# Mutating an antibody Fv against flagellar protein FliT

The target was the flagellar protein FliT from Desulfitobacterium.

Target sequence (residues cited without a prefix): MTEKTPESLWQDYLFLTKEMLKFLDKKDMELFHDLMSQRERMQTLIEETPDQGFRSSPEGRKLLTEIQGEDQILMSHFQATHSKAKHHHQVAEAYSGGNQRPVNHRNWVR

Starting Fv (heavy chain H: and light chain L:, each numbered sequentially): VH: QVQLVQSGAEVKKPGSSVKVSCKASGGSFSRQENSWVRQAPGQGLEWMGSIILFYGLANYAQKFQGRVTITADESTSTAYMELSSLRSEDTAVYYCARGQFPYLEHWGQGTLVTVSS VL: DIQMTQSPSSVSASVGDRVTITCRASQGISSLLNWYQQKPGKAPKLLIYAASYLQSGVPSRFSGSGSGTDFTLTISSLQPEDFATYYCQQATPYSTFGQGTKVEIK

Computed backbone of the complex, before any changes:
């Protein structure tokens, strides 16, 4: 059984974030949602893995700064896309199941 | 339901430091932004900085760079803001706020910090 | 830092009036702009996020519009409980607030 290092886990997180942005911009929402699910699993794995001082190291801070920047860009593009599709999406949402449970946050946690 | 409870009011001398705490109950602590916003008497809201625990990164407004430190302790679900080299202009109500980036959905009750003389 | 300029600084209006508050960013911020309401002695309350999305529990008389640098908060029919100060916030990692707009009910 091989365990990934904290650095490699965060590098995978960055990779997934960049892939999500790429496919969001291509409007491939099926792949975007699949990548989002993979990133959510990676987030859980990162939280369960001892950090061993990585996040406070110079290398860690540089990588995490890049991740935060990419995630900000991703969220900006997601909100712009969501705004443009608001009216068509609202019609579809009205018939798809208006009883979504409010206990699930609408961010990356399902 | 997320609730944010801040530490009590403080009176400080110029040149000293203050550390305000913000304890969260309910919700996901580690995945949300923890922000600090202050409001001087009769003035508007002023963003000071934030931290997202999952990343362990803090960002600070340029005005406060070098004087403010924002930290968080996941085991106690508590965020902290420390402001050093206090001056009379730092007299304000200090709010903690939380939400999914980029918006601040939940706010604490505020902590009055008075810097006298 | 991105500067946010709100106008007007204050407005006096009657119940039922349409009130419009504007916010201008010193550079483009896409739709990353939020609106908050603050009543005296209380913490701010989120009204609108991402320029135009209404927060849960906020009355539909509140609406937001705009993108880029110019944004608007509108109260379509002012109610007595809308007496408050309103703030815009640009929400990049280095956030800033506008200076606020006080809405007074005649």
């Amino acid at each position: 059984m091989t365990e990934k290092t904290p650095e490699s886990l965060w590098q995978d997180y960055l990779f997934l974030t960049k892939e999500m942005l790429k496919f969001l911009d291509k409007k491939d929402m099926e792949l975007f949602h699949d990548l989002m699910s993979q990133r959510e699993r990676m987030q859980t794995l990162i939280e369960e893995t001892p950090d061993q001082g990585f996040r406070s190291s110079p290398e860690g801070r540089k990588l995490l700064t890049e991740i935060q920047g990419e995630d900000q860009i991703l969220m900006s593009h997601f909100q712009a896309t969501h705004s443009k599709a608001k009216h068509h999406h609202q019609v579809a949402e009205a018939y798809s199941g208006g009883n979504q449970r409010p206990v699930n946050h609408r961010n990356w946690v399902r | 339901q997320v609730q944010l409870v801040q530490s009590g009011a403080e009176v400080k001398k110029p040149g000293s430091s203050v550390k305000v705490s913000c304890k969260a109950s309910g919700g996901s602590f580690s995945r949300q932004e923890n922000s600090w916003v202050r409001q001087a008497p009769g003035q508007g809201l002023e963003w000071m900085g934030s931290i997202i625990l999952f990343y362990g990164l803090a960002n600070y407004a340029q005005k406060f760079q070098g004087r403010v430190t924002i930290t968080a302790d996941e085991s106690t679900s508590t965020a902290y803001m420390e402001l050093s080299s206090l001056r009379s202009e730092d007299t304000a109500v200090y709010y903690c706020a939380r939400g999914q980036f980029p918006y601040l959905e939940h706010w604490g009750q505020g902590t009055l910090v008075t810097v006298s003389s | 830092d991105i500067q946010m300029t709100q106008s007007p600084s204050s407005v006096s209006a009657s119940v039922g009036d349409r009130v419009t508050i504007t916010c201008r960013a010193s550079q483009g911020i896409s739709s990353l702009l939020n609106w908050y309401q603050q009543k005296p002695g209380k913490a701010p309350k989120l009204l609108i996020y991402a320029a135009s999305y209404l927060q849960s529990g906020v009355p539909s008389r509140f609406s937001g519009s705009g993108s880029g640098t110019d944004f608007t908060l509108t109260i379509s029919s002012l109610q007595p409980e809308d007496f408050a100060t309103y703030y815009c916030q640009q929400a990049t990692p280095y956030s800033t607030f506008g200076q606020g707009t006080k809405v007074e009910i005649k």

All structures and outcomes below were predicted by a model, and none was checked by experiment.

## Trial 1

Introducing L:Leu32→Arg/L:Tyr49→Gly left predicted binding about steady, so the starting design remained the reference, the best so far and the basis for the next trial. L:Leu32 had packed against Ser76, whereas arginine only grazed Gln72 and Ile73. Neither residue at L:49 held a lasting contact. The pose shifted and H:Tyr103 met Gln79, perhaps offsetting the lost packing.

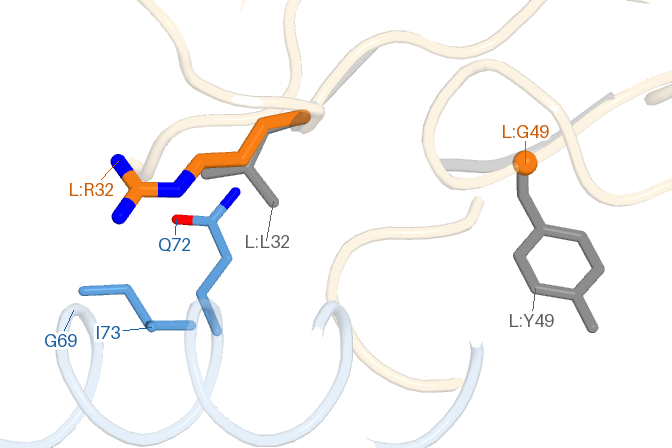
L:Leu32→Arg/L:Tyr49→Gly near Gln72 and Ile73, with the old binder overlaid on the new pose, old side chains gray, new ones orange and target residues blue. Only one of the repeated predictions is pictured each time, with dashes for its possible hydrogen bonds; a bond that most other predictions lack is treated as absent in the text.

## Trial 2

When modelled, H:Phe101→Trp/L:Ala50→Tyr/L:Pro93→Val came out behind the reference. H:Phe101 and L:Pro93 had both rested against Gln72, while L:Ala50 brushed Gln79. The variant could not be placed reliably, so crowding by the larger rings was only a possible explanation.

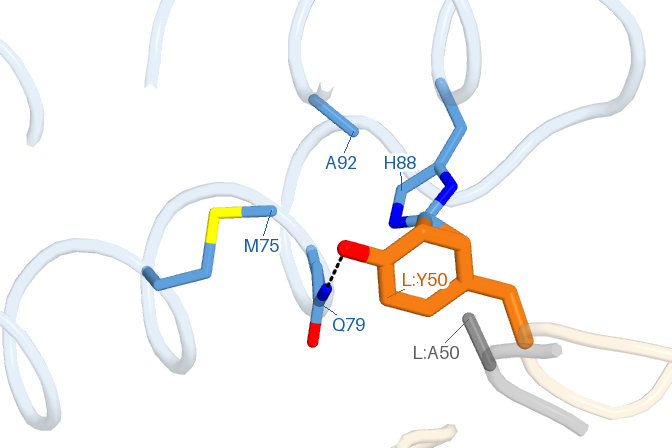
L:Ala50→Tyr with Met75, Gln79, His88 and Ala92.

## Trial 3

By the model's reckoning, H:Arg31→Trp/L:Ser52→Asp was a weaker binder than the reference. H:Arg31 had packed against Gln43, and L:Ser52 had scarcely reached Ser83. A rigid indole may have suited the polar surface around Gln43 less than flexible arginine did, but no dependable pose emerged to show this.

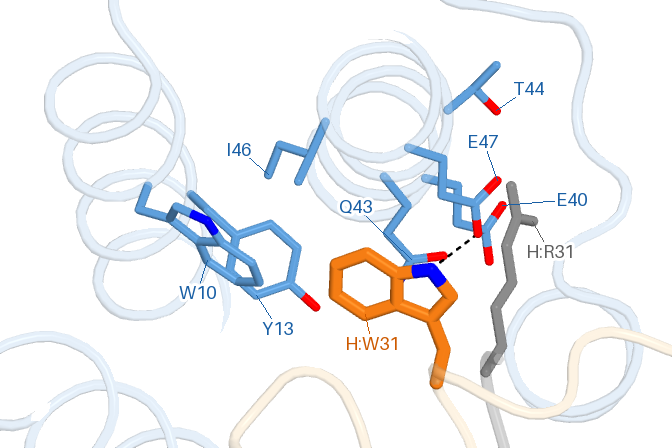
H:Arg31→Trp with Gln43, Thr44, Glu47 and their neighbours.

## Trial 4

With H:Tyr55→His/H:Leu57→Ala, we saw far looser predicted binding. In CDR-H2, H:Tyr55 had lain against Trp10, Ile67 and Gln68 and hydrogen-bonded to Asp71, while H:Leu57 covered Leu64, Thr65 and Gln68. The variant's placement was uncertain, but shrinking both side chains probably uncovered this partly hydrophobic patch.

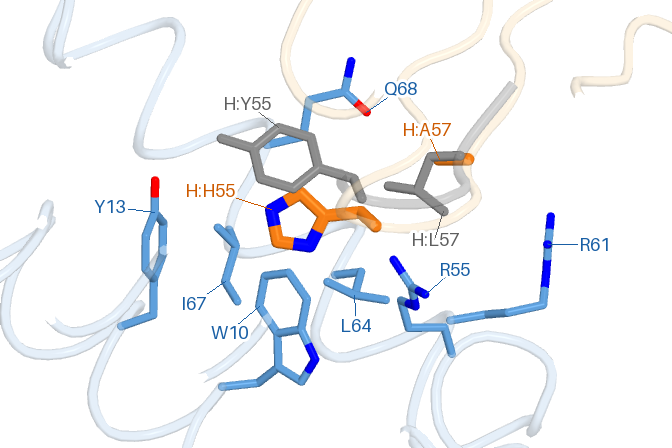
H:Tyr55→His/H:Leu57→Ala, overlaid on the earlier pose, with Trp10, Leu64, Ile67 and Gln68.

## Trial 5

H:Leu57→Phe/H:Asn59→Phe fell far behind the reference in the prediction. The mutations replaced the leucine lying along Leu64, Thr65 and Gln68 and removed the amide that hydrogen-bonded to Gln68. No reliable pose was found. Excess bulk or the loss of that bond, which a phenyl ring cannot supply, could have been responsible.

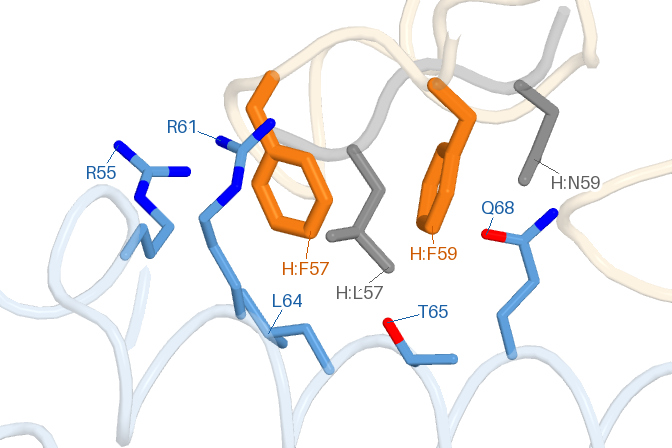
H:Leu57→Phe/H:Asn59→Phe beside Leu64, Thr65 and Gln68.

## Trial 6

The model judged H:Glu105→Asp/L:Tyr53→Asn a stronger binder, and it became the reference. L:Tyr53 had packed against Ser83 and hydrogen-bonded to the backbone of His82 and Ser83, whereas asparagine merely brushed Gln79. Neither acid at H:105 engaged the target steadily. L:Ser30 gained a hydrogen bond to Ser76, but contacts at the mutated sites did not explain the improvement.

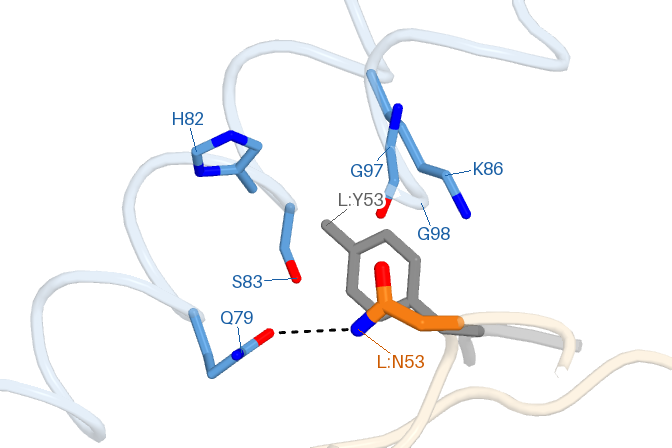
L:Tyr53→Asn with Gln79, His82 and Ser83.

## Trial 7

Introducing H:Ser30→Asn/H:Tyr103→Thr/L:Gln55→Glu tightened predicted binding, and all three mutations were carried forward. H:Asn30 kept the hydrogen bond that serine had made to Glu47. H:103 lost a glancing contact with Arg101, and L:55 had no stable partner before or after. As the pose shifted, H:Arg31 formed a salt bridge with Glu47, a plausible source of the gain that could not be assigned to any one mutation.

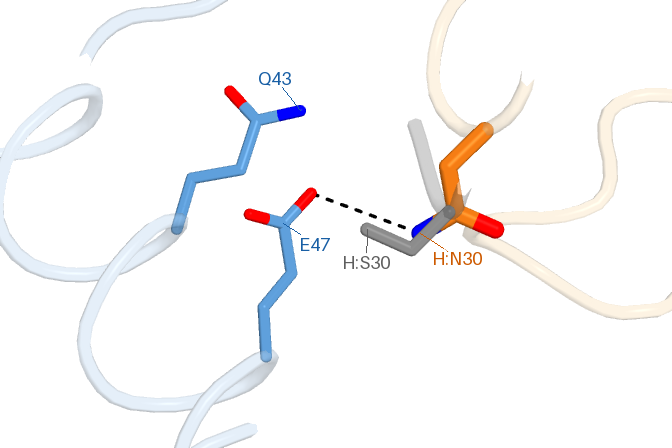
H:Ser30→Asn beside Gln43 and Glu47.

## Trial 8

Modelled alone, L:Pro93→Leu came out ahead and became the reference. This CDR-L3 proline had packed only against Gln72. In an adjusted pose, leucine reached Gln68 as well, and its backbone hydrogen-bonded to Gln72. Replacing proline frees a backbone NH and relaxes the loop's geometry, so both the main chain and the longer side chain may have helped.

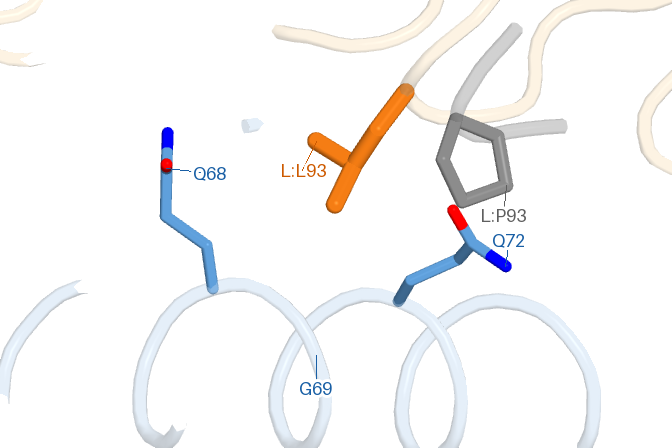
L:Pro93→Leu with Gln68, Gly69 and Gln72.

## Trial 9

By the model's reckoning, H:Gln32→Asp/L:Ser30→Asp bound more strongly, and it replaced the reference. L:Ser30 had hydrogen-bonded to the backbone of Ser76; aspartate both hydrogen-bonded to that serine and packed against it. H:32 made no persistent contact in either form. The pose moved, bringing H:Leu57 against Arg61 and Thr65, so some of the benefit may have been indirect.

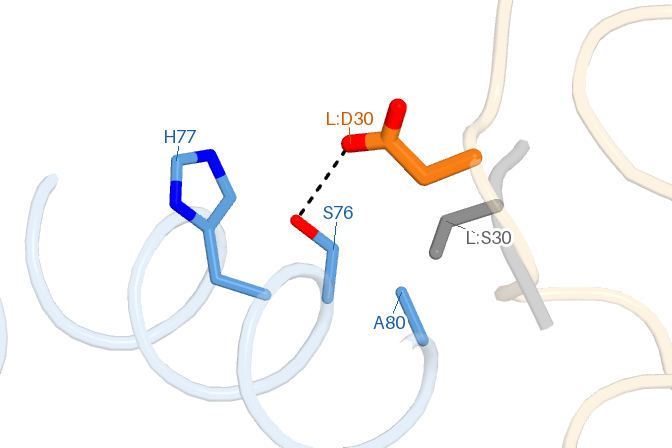
L:Ser30→Asp with Ser76, His77 and Ala80.

## Trial 10

With H:Gln100→Phe/H:Asp105→Ser/L:Leu32→Tyr, predicted binding became much looser. In the reference, H:Gln100 hydrogen-bonded to the backbone of Arg106, and H:Asp105 by now formed a salt bridge with that residue. Phenylalanine lay against Met75 instead and serine found no partner, while L:Tyr32 preserved the packing against Gln72 and Ser76.

In the altered pose, H:Arg31 also lost Thr44 and Glu47. Giving up these polar links probably outweighed gains such as a hydrogen bond from H:Tyr55 to Asp71.

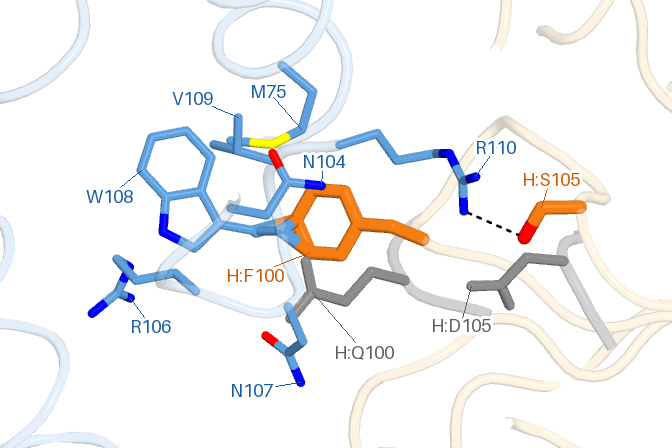
H:Gln100→Phe/H:Asp105→Ser with Met75, Arg106 and Asn107.

## Trial 11

When modelled, H:Leu57→Gln/H:Phe101→Asn trailed the reference. Glutamine exchanged leucine's packing along Arg61, Leu64, Thr65 and Gln68 for a hydrogen bond to Thr65. H:Asn101 stayed against Gln72 and hydrogen-bonded to it, but lacked the backbone bond from H:Phe101 to Asn107. The pose shifted, and H:Arg31 lost Thr44. The new polar contacts apparently did not repay the lost nonpolar surface.

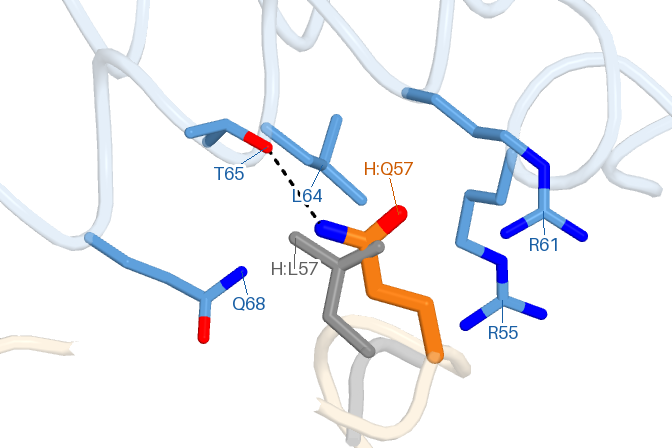
H:Leu57→Gln with Arg61, Leu64, Thr65 and Gln68.

## Trial 12

The model rated H:Phe101→Asn alone a weaker binder than the reference. Asparagine hydrogen-bonded to Gln72, but the ring's packing there and the backbone bond to Asn107 disappeared. Although the backbone of L:Ala91 gained a bond to Gln72, H:Leu57 slipped off Thr65 and Gln68, and H:Arg31 off Thr44. This isolated mutation suggested that the phenyl ring helped seat the wider interface.

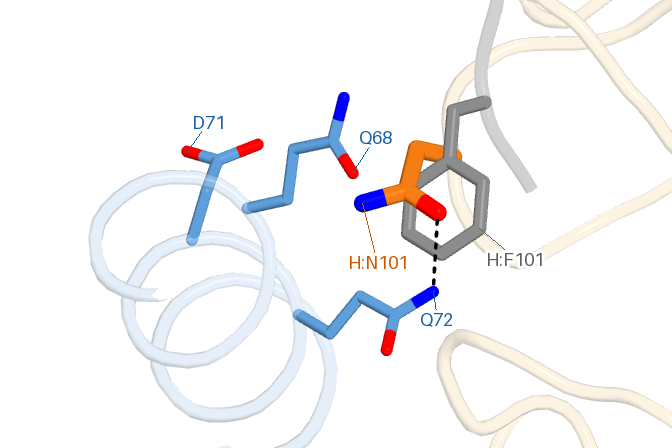
H:Phe101→Asn with Gln68, Asp71 and Gln72.

## Trial 13

Introducing H:Asn30→Ser/L:Asn53→Tyr, which restored two starting residues, loosened predicted binding. H:30 hydrogen-bonded to Glu47 either way. L:Asn53 had only skimmed His82 and Ser83, whereas tyrosine packed against Lys86. These contacts did not account for the decline, though its direction agreed with trials 6 and 7.

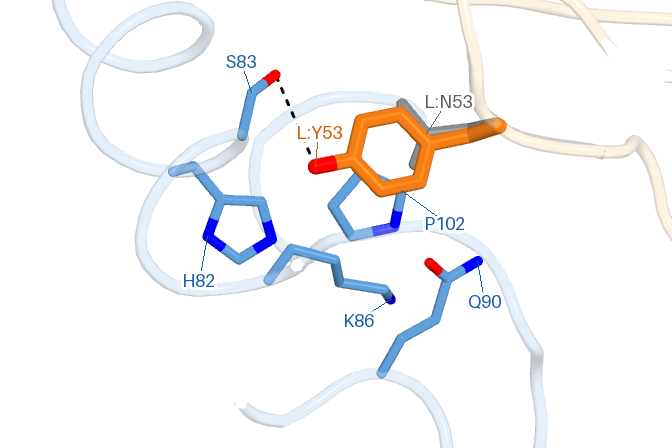
L:Asn53→Tyr near His82, Ser83 and Lys86, with the old binder overlaid on the new pose.

## Trial 14

H:Gly27→Glu came out behind the reference in the prediction. Neither residue held a contact with the target, yet the pose changed: H:Arg31 lost its links to Thr44 and Glu47, and L:Asp30 its packing against Ser76. Glycine allows backbone angles that other residues resist, so it may have shaped CDR-H1 to present H:Arg31.

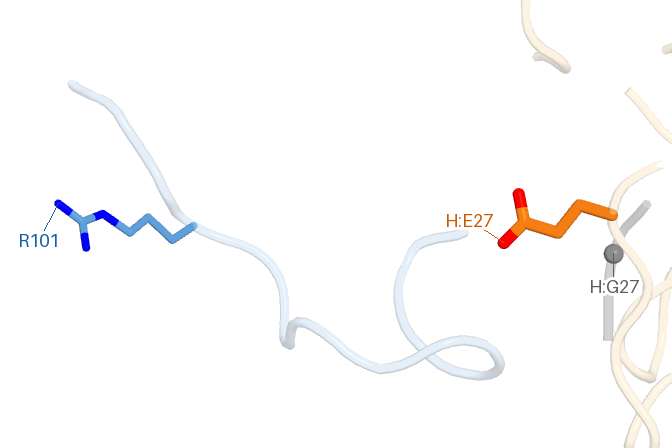
H:Gly27→Glu shown with Arg101.

## Trial 15

By the model's estimate, H:Phe101→Asn/L:Ser31→Asn bound more weakly than the reference. H:Asn101 packed against and hydrogen-bonded to Gln72, again without the link to Asn107. L:31 went from grazing Gln79 and Ala80 to hydrogen-bonding with Ser76. The light chain gained other contacts as the pose moved, but H:Arg31 lost Thr44, H:Leu53 lost Arg55 and H:Tyr55 lost Leu64. Given trial 12, the missing ring was the likeliest cause.

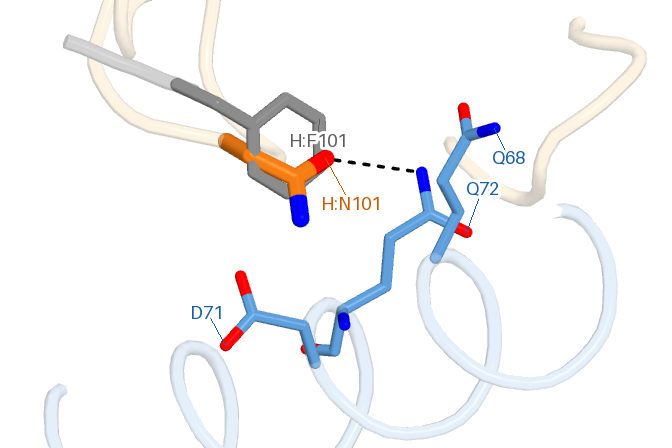
H:Phe101→Asn beside Gln68, Asp71 and Gln72.

## Trial 16

With H:Leu57→Tyr/L:Asp30→Ala, we saw far looser predicted binding. Tyrosine kept leucine's packing against Arg61 and Leu64, but met Thr65 and Gln68 through hydrogen bonds instead and also bonded to the Arg61 backbone. Alanine hardly reached Ser76, which aspartate had held, and the shifted pose took H:Tyr55 off Ile67. Either the ring's bulk or the lost hold on Ser76 could have outweighed the added bonds.

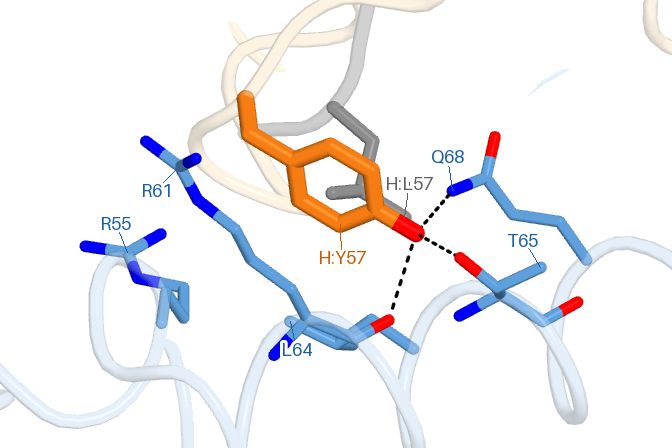
H:Leu57→Tyr with Arg61, Leu64, Thr65 and Gln68.

## Trial 17

When modelled, H:Gln100→Pro/L:Leu93→Pro landed far behind the reference. H:100 traded its hydrogen bond to the Arg106 backbone for packing against Lys86, His87 and His88. L:Pro93 still touched Gln72 but gave up the contacts gained in trial 8. H:Arg31 also lost its hydrogen bonds to Gln43 and Thr44. The prolines may have constrained both CDR3 loops, favoring a poorer pose.

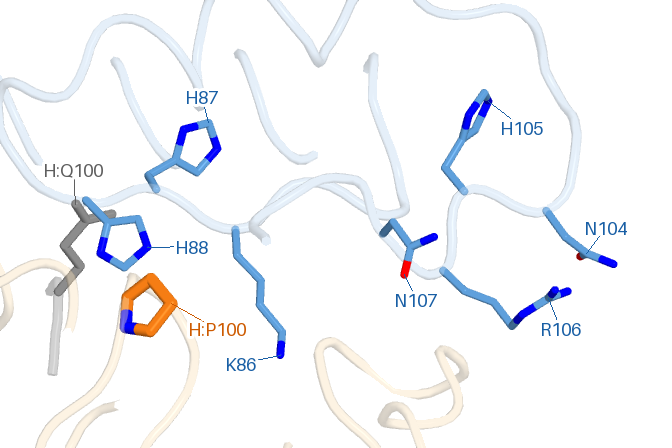
H:Gln100→Pro with Lys86, His87, His88 and Arg106.

## The best design

The reference established in trial 9 was the best overall, with a confidently modelled interface and far better predicted binding than the start. It carried H:Ser30→Asn/H:Gln32→Asp/H:Tyr103→Thr/H:Glu105→Asp and L:Ser30→Asp/L:Tyr53→Asn/L:Gln55→Glu/L:Pro93→Leu.

Final sequence: VH: QVQLVQSGAEVKKPGSSVKVSCKASGGSFNRDENSWVRQAPGQGLEWMGSIILFYGLANYAQKFQGRVTITADESTSTAYMELSSLRSEDTAVYYCARGQFPTLDHWGQGTLVTVSS VL: DIQMTQSPSSVSASVGDRVTITCRASQGIDSLLNWYQQKPGKAPKLLIYAASNLESGVPSRFSGSGSGTDFTLTISSLQPEDFATYYCQQATLYSTFGQGTKVEIK

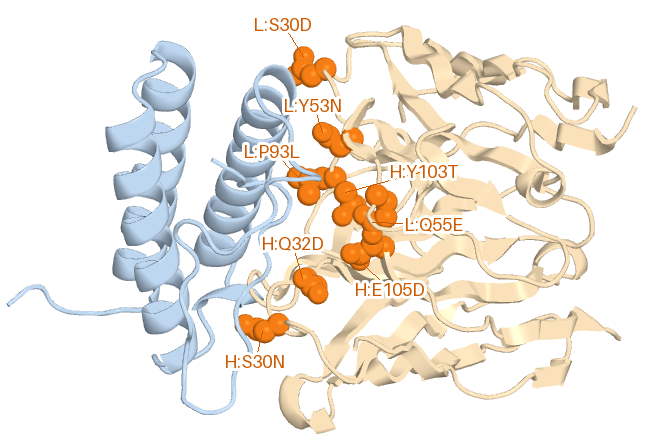
The final complex, with the target pale blue, the binder pale orange and side chains that differ from the start as orange spheres.

## What FliT wanted from a binder

The predictions favored aromatic and aliphatic side chains against the target's helices. H:Phe54, never mutated, covered Trp10, Tyr13 and Ile46, H:Tyr55 lay against Trp10, Leu64, Ile67 and Gln68, and H:Leu57 ran from Arg61 to Gln68. Around Gln72, single mutations supported phenylalanine over asparagine at H:101 and leucine over proline at L:93.

Around this core, the predictions favored complementary polar groups: H:Asn30 and H:Arg31 at Glu47, L:Asp30 at Ser76, and H:Gln100 at the backbone of Arg106. The acids H:Asp105 and L:Glu55 both ended in salt bridges with Arg106, though neither had one when introduced. These preferences were less certain because the positions changed only in combination.

The predictions argued against replacing H:Gly27, even though it made no steady contact, and against combinations that shrank H:Tyr55 and H:Leu57, put a ring at H:57, gave up the hold on Arg106 or placed prolines at H:100 and L:93. Extra hydrogen bonds repeatedly failed to make up for disturbed packing.